The binder covers a mostly helical face of the ketosteroid isomerase-like protein from Frankia. Small side chains such as alanine, glycine and threonine make up much of this surface, with a few leucines among them and acidic residues in the neighbouring loops.

Target sequence: MTIAPDAVAVVRAFTTALGAGDVGTCLGLLAEDIVFAEAASLPFGGEWVGKSGFVALLKAVGRDYDVRLEPPTVDAAGDAVLVRVFGTFTSRRTGRSMPMKVLDLYRLRDGLVVRVDVYYQDCLALRELGGHPSDGAAEAATR

The binder is a nanobody of 112 residues, numbered sequentially along its chain rather than by an antibody convention.

Starting design: EVQLVESGGGLVQAGGSLRLSCVASGIIPSSNIMAWYRQPPGNERDWVATILGERSFYADSVKGRFTVSRDNAKNTLYLQMNSLEPEDTATYYCWDTDRKIWGQGTLVTVSS

In silico complex, binder last:
């Protein structure tokens, strides 16, 4: 089954807006019941639900990282849209940076983004770059 | 370099209407994501509306009252603002998401 003709355009608009820091436009392209599913091993891992969940996710990532994204590639992939993301993550704690390749799988409903599954090439390296918060304040206090 | 220039702001009574224009100094591709933001006095810029091709998207606070549109032949983005409330008082900015450029802003004051 192929996706609706405008799905790639909607996802390209979302990724363009996200890269530009245009959070308002991002919110307009999301379904009310949007889910962002981030890799469980990362400090911002898990499912982030709703538009408020999306905003919380951006804050969670920004707590540990400064992220600079290159323009992604956006392609139809069966009934979904695949986004190949290339970026540089910089630790806010140490100032060290690393490149990261990410695949985002987008699903749409009625022309709005309803689910994004995010896959990082190297979750371990990214987690180590950002520090190692596990229930963070308690772990930091024992070191 | 393309520049965006807003106009049409002014003083209006609550319940009134205004139409803002944003004219570009060069061609804005129809595929560019264009948006309106506003900055109330003493506050951060808030998203108002976005237009992408034939689709438009609105902040909850303005849905049903504001309409964003564009005229590609005139390189112009519009914001039709109806049923204005004092809370709509702000400097309104045009934004090109693809180019990451802002206009200079136009002030809208809604009196009670």
């Amino acid at each position: 089954m192929t996706i609706a003709p405008d799905a790639v355009a909607v996802v390209r608009a979302f990724t363009t807006a996200l890269g530009a820091g245009d959070v308002g436009t991002c919110l307009g392209l999301l379904a009310e019941d949007i889910v962002f599913a981030e890799a469980a091993s990362l400090p911002f891992g898990g499912e982030w639900v709703g538009k408020s969940g999306f905003v919380a996710l951006l804050k969670a990532v920004g707590r540990d990282y400064d992220v600079r994204l290159e323009p992604p590639t956006v392609d139809a992939a069966g009934d979904a849209v695949l986004v190949r993301v290339f970026g540089t993550f910089t630790s806010r704690r140490t100032g060290r940076s690393m490149p990261m390749k990410v695949l985002d799988l987008y699903r749409l409903r009625d022309g709005l983004v309803v689910r994004v599954d995010v896959y990082y090439q190297d979750c371990l390296a990214l987690r180590e770059l950002g520090g190692h918060p596990s229930d963070g304040a308690a772990e930091a206090a024992t070191r | 370099e393309v520049q965006l220039v807003e106009s049409g702001g002014g003083l209006v009574q609550a319940g009134g209407s205004l139409r803002l224009s944003c004219v570009a100094s060069g061609i804005i591709p129809s595929s560019n994501i264009m948006a309106w933001y506003r900055q109330p006095p003493g506050n951060e810029r808030d998203w108002v509306a976005t237009i992408l091709g034939e689709r438009s998207f609105y902040a909850d606070s303005v849905k049903g009252r504001f309409t964003v549109s564009r005229d590609n032949a005139k390189n112009t983005l519009y914001l039709q603002m109806n049923s204005l409330e004092p809370e709509d008082t702000a400097t309104y900015y045009c934004w090109d998401t693809d180019r990451k450029i802002w206009g200079q802003g136009t002030l809208v004051t809604v009196s009670s």

All structures and outcomes here are computed, and no affinity has been measured.

In the starting model, the binder's Tyr37, Trp95 and Thr97 hydrogen-bond to target Asp22. Binder Trp47, Thr50 and Phe57 lie along the target helix that carries Thr25 and Gly28, while Ile33 and Leu52 meet target Ala13. Binder Arg55 reaches target Asp6, and Lys100 rests against target Ala20. Each mutant is compared with the parent sequence, meaning the best design up to that point. Substitutions always refer to the binder.

## Mutant 1: T97G

T97G removes the side chain of Thr97 in CDR3, which sits against target Thr16, Ala17 and Asp22 and hydrogen-bonds to the aspartate. The substitution is predicted to diminish binding sharply, and the mutant cannot be placed on the target with confidence. Glycine probably leaves this spot unfilled, and it may also loosen the loop.

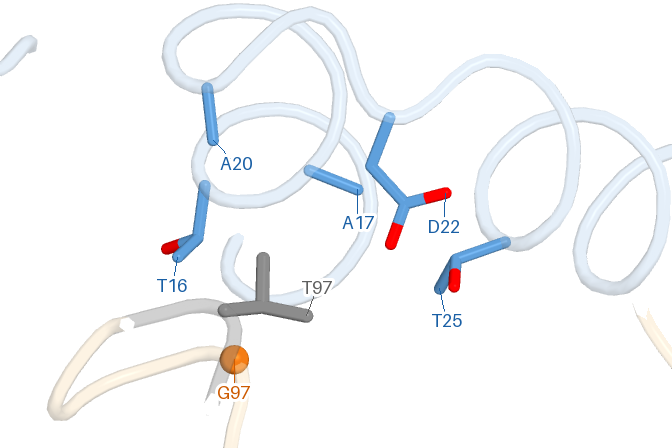
T97G beside target Thr16, Ala17, Ala20, Asp22 and Thr25, with the old side chain in gray, the new one in orange and target residues in blue. Throughout, dashed lines are the polar contacts of just the one model drawn; the text goes by what most predictions agree on, which may be fewer bonds.

## Mutant 2: T97K

T97K replaces the same threonine with a long, positively charged side chain, near target Asp22. Predicted binding falls far below that of the parent sequence, again without a reliable model of the complex. Although a salt bridge looks possible on paper, lysine may be too long and too polar for a spot partly lined by target Thr16 and Ala17.

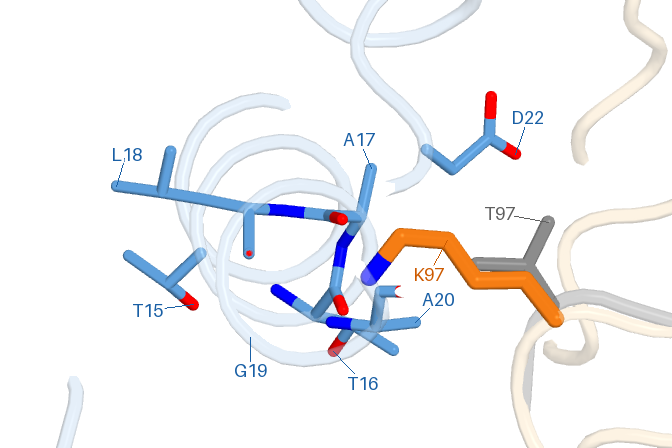
T97K laid onto the earlier design's pose, with target Thr15, Thr16, Ala17, Leu18, Gly19, Ala20 and Asp22.

## Mutant 3: D98T/K100R

D98T/K100R changes two CDR3 residues: Asp98, which only grazes target Thr16, and Lys100, which leans on target Ala20. Together they are predicted to boost binding, and this mutant becomes the parent sequence.

Arg100 keeps the Ala20 contact and adds a hydrogen bond to the backbone of target Gly19. Thr98 remains marginal, and binder Thr97 loses its contact with target Thr16. Arginine's guanidinium group is well suited to bonding with an exposed backbone carbonyl, which offers a plausible explanation. Neither substitution is tested alone, however, so the credit belongs to the pair.

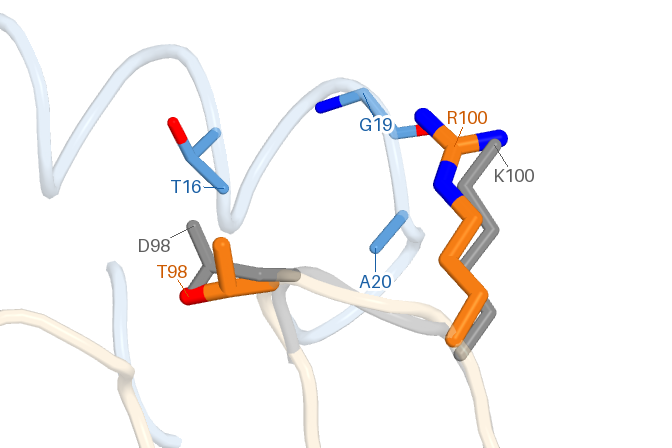
D98T/K100R with target Thr16, Gly19 and Ala20.

## Mutant 4: R55V

R55V shortens Arg55 in CDR2, which forms a salt bridge with target Asp6, lies against target Gly111 and hydrogen-bonds to that glycine's backbone. The result is a large predicted loss of binding. Val55 makes no lasting contact with the target, presumably because it has neither the reach nor the charge to engage Asp6.

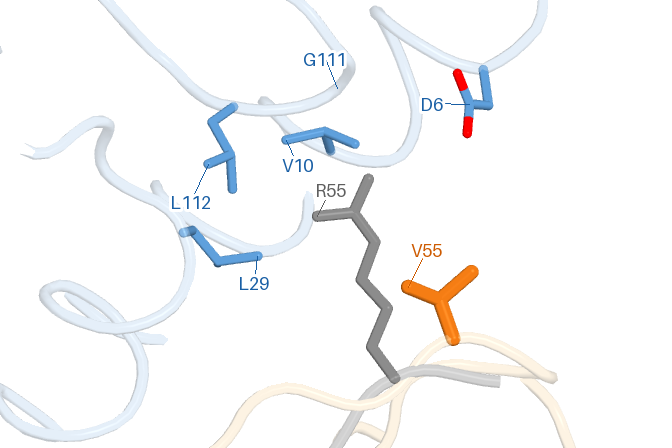
R55V with target Asp6, Val10, Leu29, Gly111 and Leu112.

## Mutant 5: R100Y

R100Y puts an aromatic ring in place of the arginine that touches target Ala20 and bonds to the Gly19 backbone. This is predicted to diminish binding greatly, and no dependable pose emerges. A stiff, neutral ring may be unable to follow the path that a flexible arginine takes over Ala20.

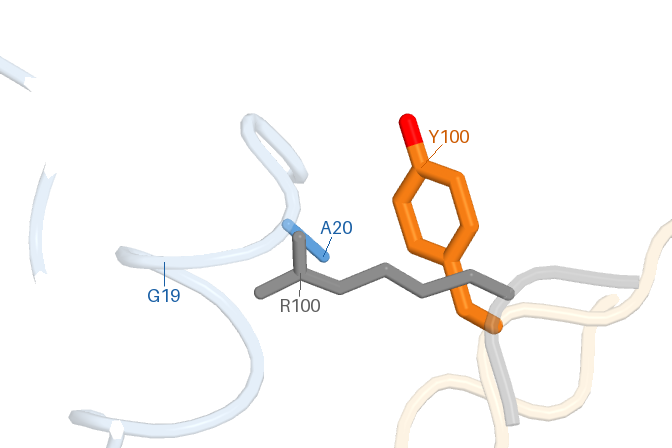
R100Y with target Gly19 and Ala20.

## Mutant 6: R55K

R55K exchanges one basic residue for another where Arg55 meets target Asp6 and Gly111. Predicted binding is essentially unchanged, and the parent sequence stays as it is. Lys55 preserves the salt bridge with Asp6 but gives up the Gly111 contacts. Set beside the valine result, this suggests that the charge pair matters much more than the bond to the glycine backbone.

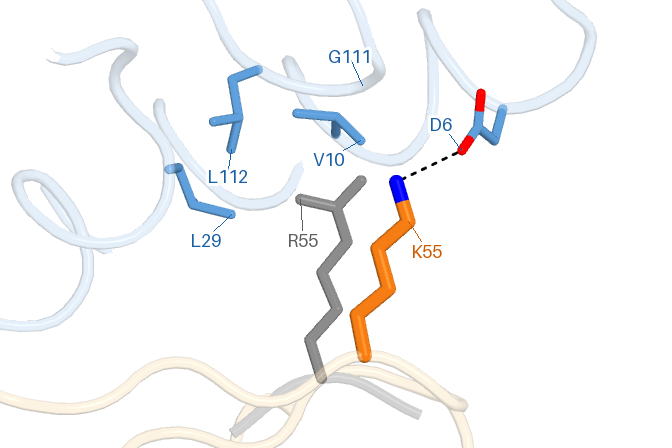
R55K with target Asp6, Val10, Leu29, Gly111 and Leu112.

## Mutant 7: R55H

R55H brings a shorter, mostly uncharged polar ring to the position where arginine pairs with target Asp6 and touches Gly111. The substitution is predicted to diminish binding, though less severely than valine.

His55 hydrogen-bonds to Asp6 without forming a salt bridge. Elsewhere, binder Trp47 gains contact with target Thr25 and Gly28, and binder Phe57 with target Leu112, but these additions do not make up the difference. A neutral hydrogen bond seems only a partial replacement for the charge pair.

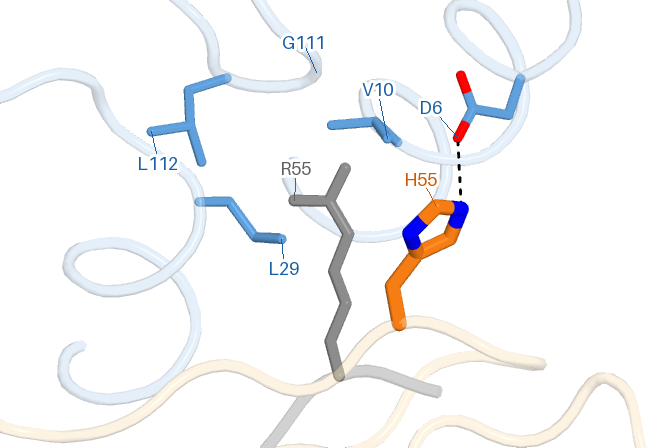
R55H with target Asp6, Val10, Leu29, Gly111 and Leu112.

## Mutant 8: T98H/R100N

T98H/R100N enlarges Thr98, which brushes target Thr16, and shortens Arg100, which contacts target Gly19 and Ala20. Binding is predicted to drop steeply, and the binder's placement becomes uncertain. Asparagine may fall short of the Gly19 backbone, or histidine may disturb the loop. The two effects cannot be separated here.

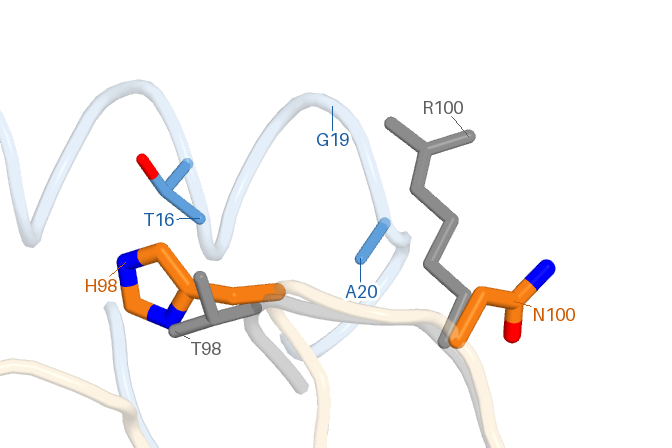
T98H/R100N laid onto the earlier design's pose, with target Thr16, Gly19 and Ala20.

## Mutant 9: R100Q

R100Q offers a neutral amide in place of the arginine lying over target Ala20 and bonded to Gly19. The prediction is for much weaker binding, with no trustworthy pose. Glutamine can donate hydrogen bonds, so that ability alone appears insufficient. Arginine's extra length, its charge, or both probably matter.

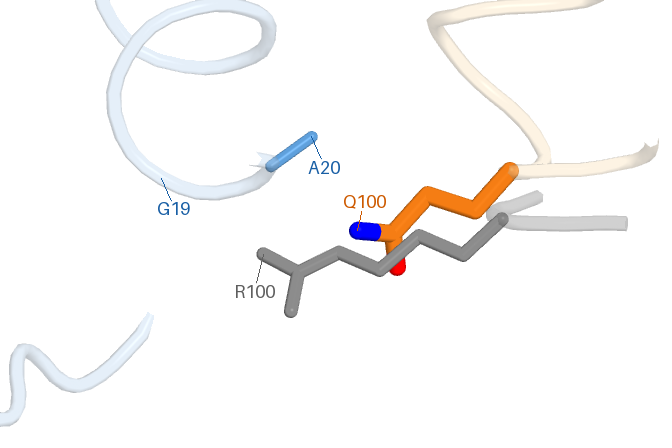
R100Q with target Gly19 and Ala20.

## Mutant 10: N32E/T98E

N32E/T98E adds negative charge at binder Asn32 in CDR1, which has no stable target contact, and at Thr98, which scarcely reaches target Thr16. The pair is predicted to diminish binding heavily, leaving the complex poorly defined. The old contacts do not explain so large a loss. Repulsion from the target's acidic residues is one possibility, as is a change in loop shape.

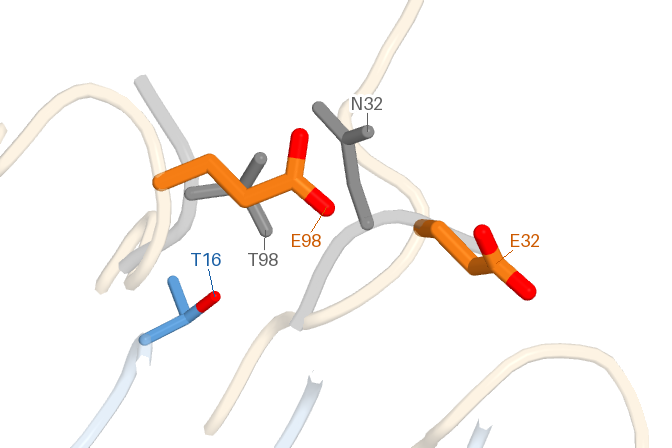
N32E/T98E with target Thr16.

## Mutant 11: L52K/R55S

L52K/R55S alters two CDR2 residues. In the parent sequence, Leu52 lightly touches target Ala13 and Leu29, while Arg55 engages target Asp6 and Gly111. Predicted binding suffers badly, and the mutant finds no convincing position on the target.

Losing the salt bridge could be enough, given the result for valine at position 55. A lysine facing nonpolar helix residues may add a further penalty, but its share is unknown.

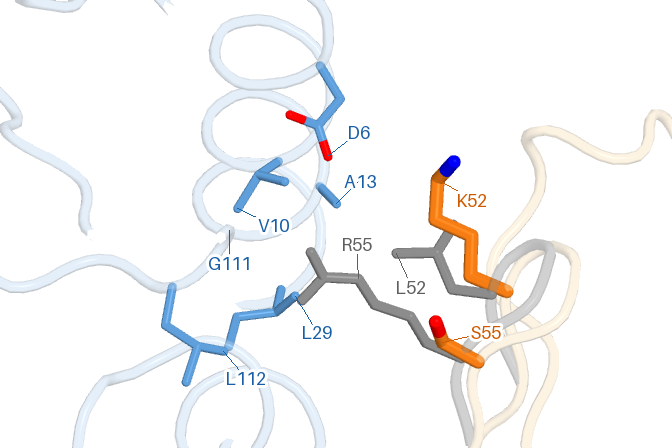
L52K/R55S laid onto the earlier design's pose, with target Asp6, Val10, Ala13, Leu29, Gly111 and Leu112.

## Mutant 12: T97L

T97L swaps the hydroxyl-bearing Thr97, which contacts target Ala17 and hydrogen-bonds to Asp22, for a larger aliphatic residue. The substitution is predicted to boost binding and is carried forward in the new parent sequence.

Leu97 settles against target Thr16 and Ala17. Binder Trp47 also picks up contact with target Thr25 and Gly28, and binder Leu52 with target Val10. The hydrogen bond from position 97 to Asp22 is evidently dispensable. Taken with glycine and lysine, the result suggests that this spot favors a moderately sized nonpolar side chain.

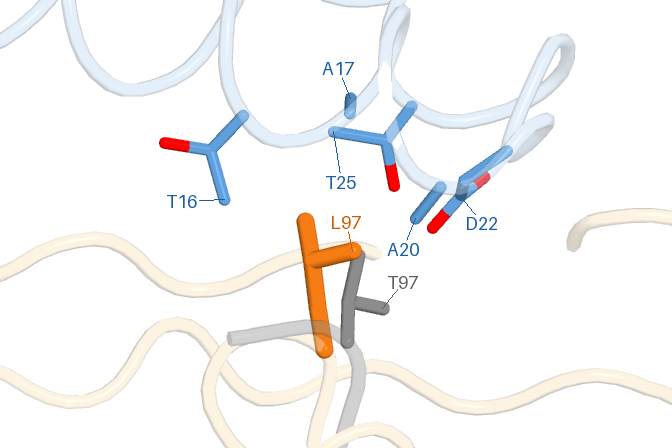
T97L with target Thr16, Ala17, Ala20, Asp22 and Thr25.

## Mutant 13: F57Y/L97Y

F57Y/L97Y introduces tyrosine at CDR2 Phe57, which covers target Gly28, Leu29 and Leu112, and at Leu97, which covers target Thr16 and Ala17. A large decline in binding is predicted, and the pose is no longer reliable. The hydroxyl at position 57 may be unwelcome among leucines, or the ring at position 97 may be too bulky. Either could be responsible.

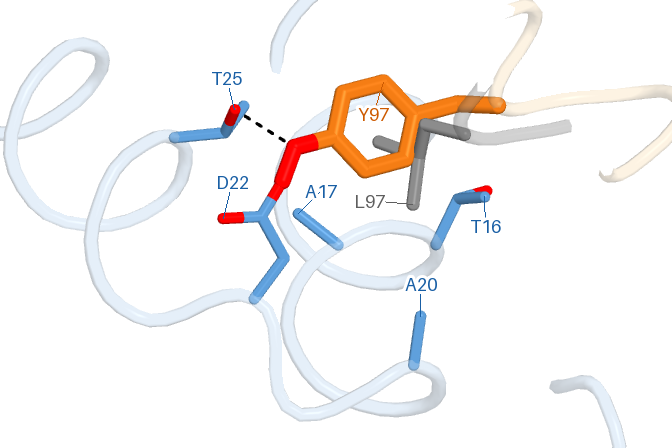
The L97Y substitution with target Thr16, Ala17, Ala20, Asp22 and Thr25.

## Mutant 14: R100Q

R100Q now appears in the parent sequence that carries Leu97, where Arg100 still contacts target Ala20 and the Gly19 backbone. It is again predicted to diminish binding, though by less than before.

This time the complex can be modelled: Gln100 keeps the Ala20 contact but lacks the hydrogen bond to Gly19. That supports a role for arginine's reach to the backbone, and Leu97 may help the interface withstand the loss.

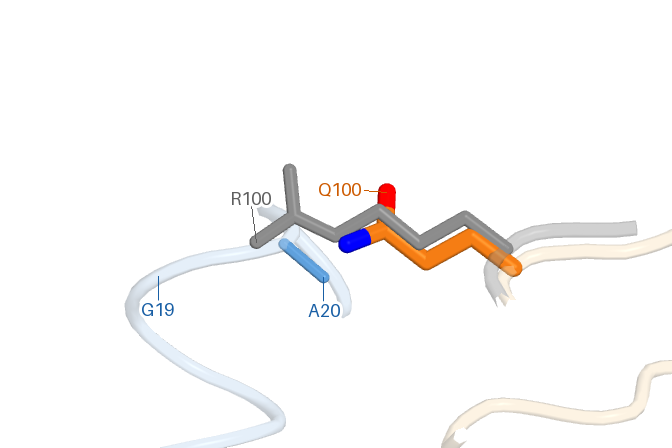
R100Q with target Gly19 and Ala20.

## Mutant 15: L52V

L52V trims Leu52, which now rests on target Val10 and Ala13, to a shorter branched side chain. Binding is predicted to get a boost, and the substitution is kept.

Val52 contacts target Ala9 and Ala13. Binder Arg55 now lies against target Asp6 as well as forming the salt bridge, although its hydrogen bond to the Gly111 backbone disappears. The smaller residue may let CDR2 sit more snugly on the helix. The trade also agrees with R55K, where the Gly111 bond seems expendable.

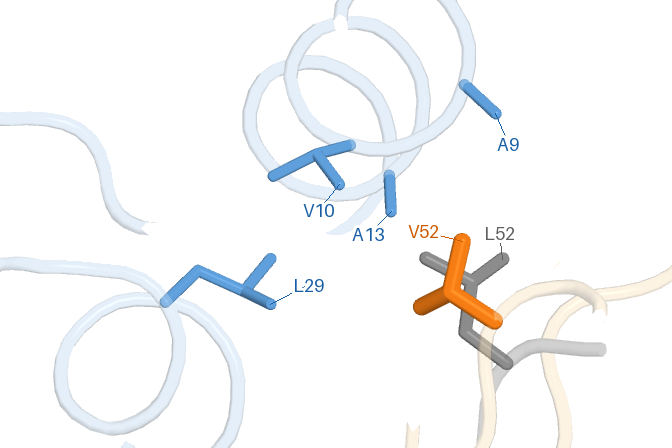
L52V with target Ala9, Val10, Ala13 and Leu29.

## The final design

The best design overall is mutant 15, which carries L52V/T97L/D98T/K100R relative to the start. It is predicted to bind far better than the starting design, and its interface is modelled with confidence.

Final sequence: EVQLVESGGGLVQAGGSLRLSCVASGIIPSSNIMAWYRQPPGNERDWVATIVGERSFYADSVKGRFTVSRDNAKNTLYLQMNSLEPEDTATYYCWDLTRRIWGQGTLVTVSS

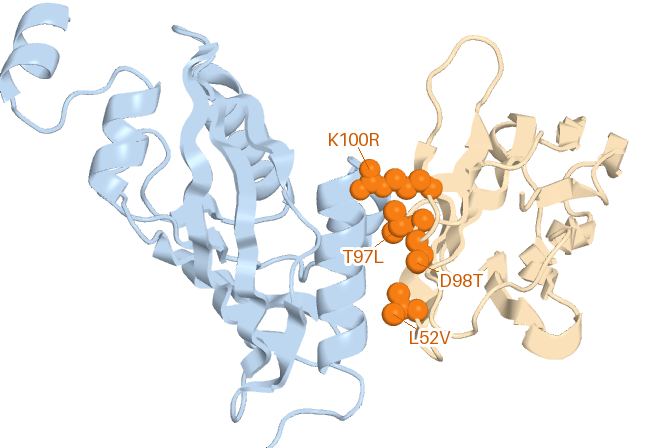
The whole final complex, with the target in pale blue, the binder in pale orange and side chains that differ from the start as orange spheres.

## What the target asks of a binder

The predictions favor compact nonpolar side chains over the target's helices and long basic ones at the edges of the site. Binder position 97 does best with leucine, which in the final model touches target Thr16, Ala17 and Asp22. Position 52 prefers valine to leucine against target Ala9 and Ala13. Position 55 calls for arginine or lysine to pair with target Asp6, and position 100 favors arginine, which reaches across target Ala20 to the Gly19 backbone.

Other binder contacts are present in both the starting and final models but are never tested individually. Tyr37 and Trp95 hydrogen-bond to target Asp22, and Thr50 to target Thr25. Ile33 meets target Ala13 and Thr16, Trp47 lies over target Gly24, Thr25 and Gly28, and Phe57 covers target Gly28 and Leu29, with Val10 and Leu112 added in the final model. Binder Asp60 ends up near target Glu32, a pairing of like charges whose cost is unexplored.

The predictions argue against glycine or lysine at position 97, and against the neutral replacements tried at positions 55 and 100. They also disfavor glutamates at binder positions 32 and 98 and tyrosines at 57 and 97, though those are judged only as pairs.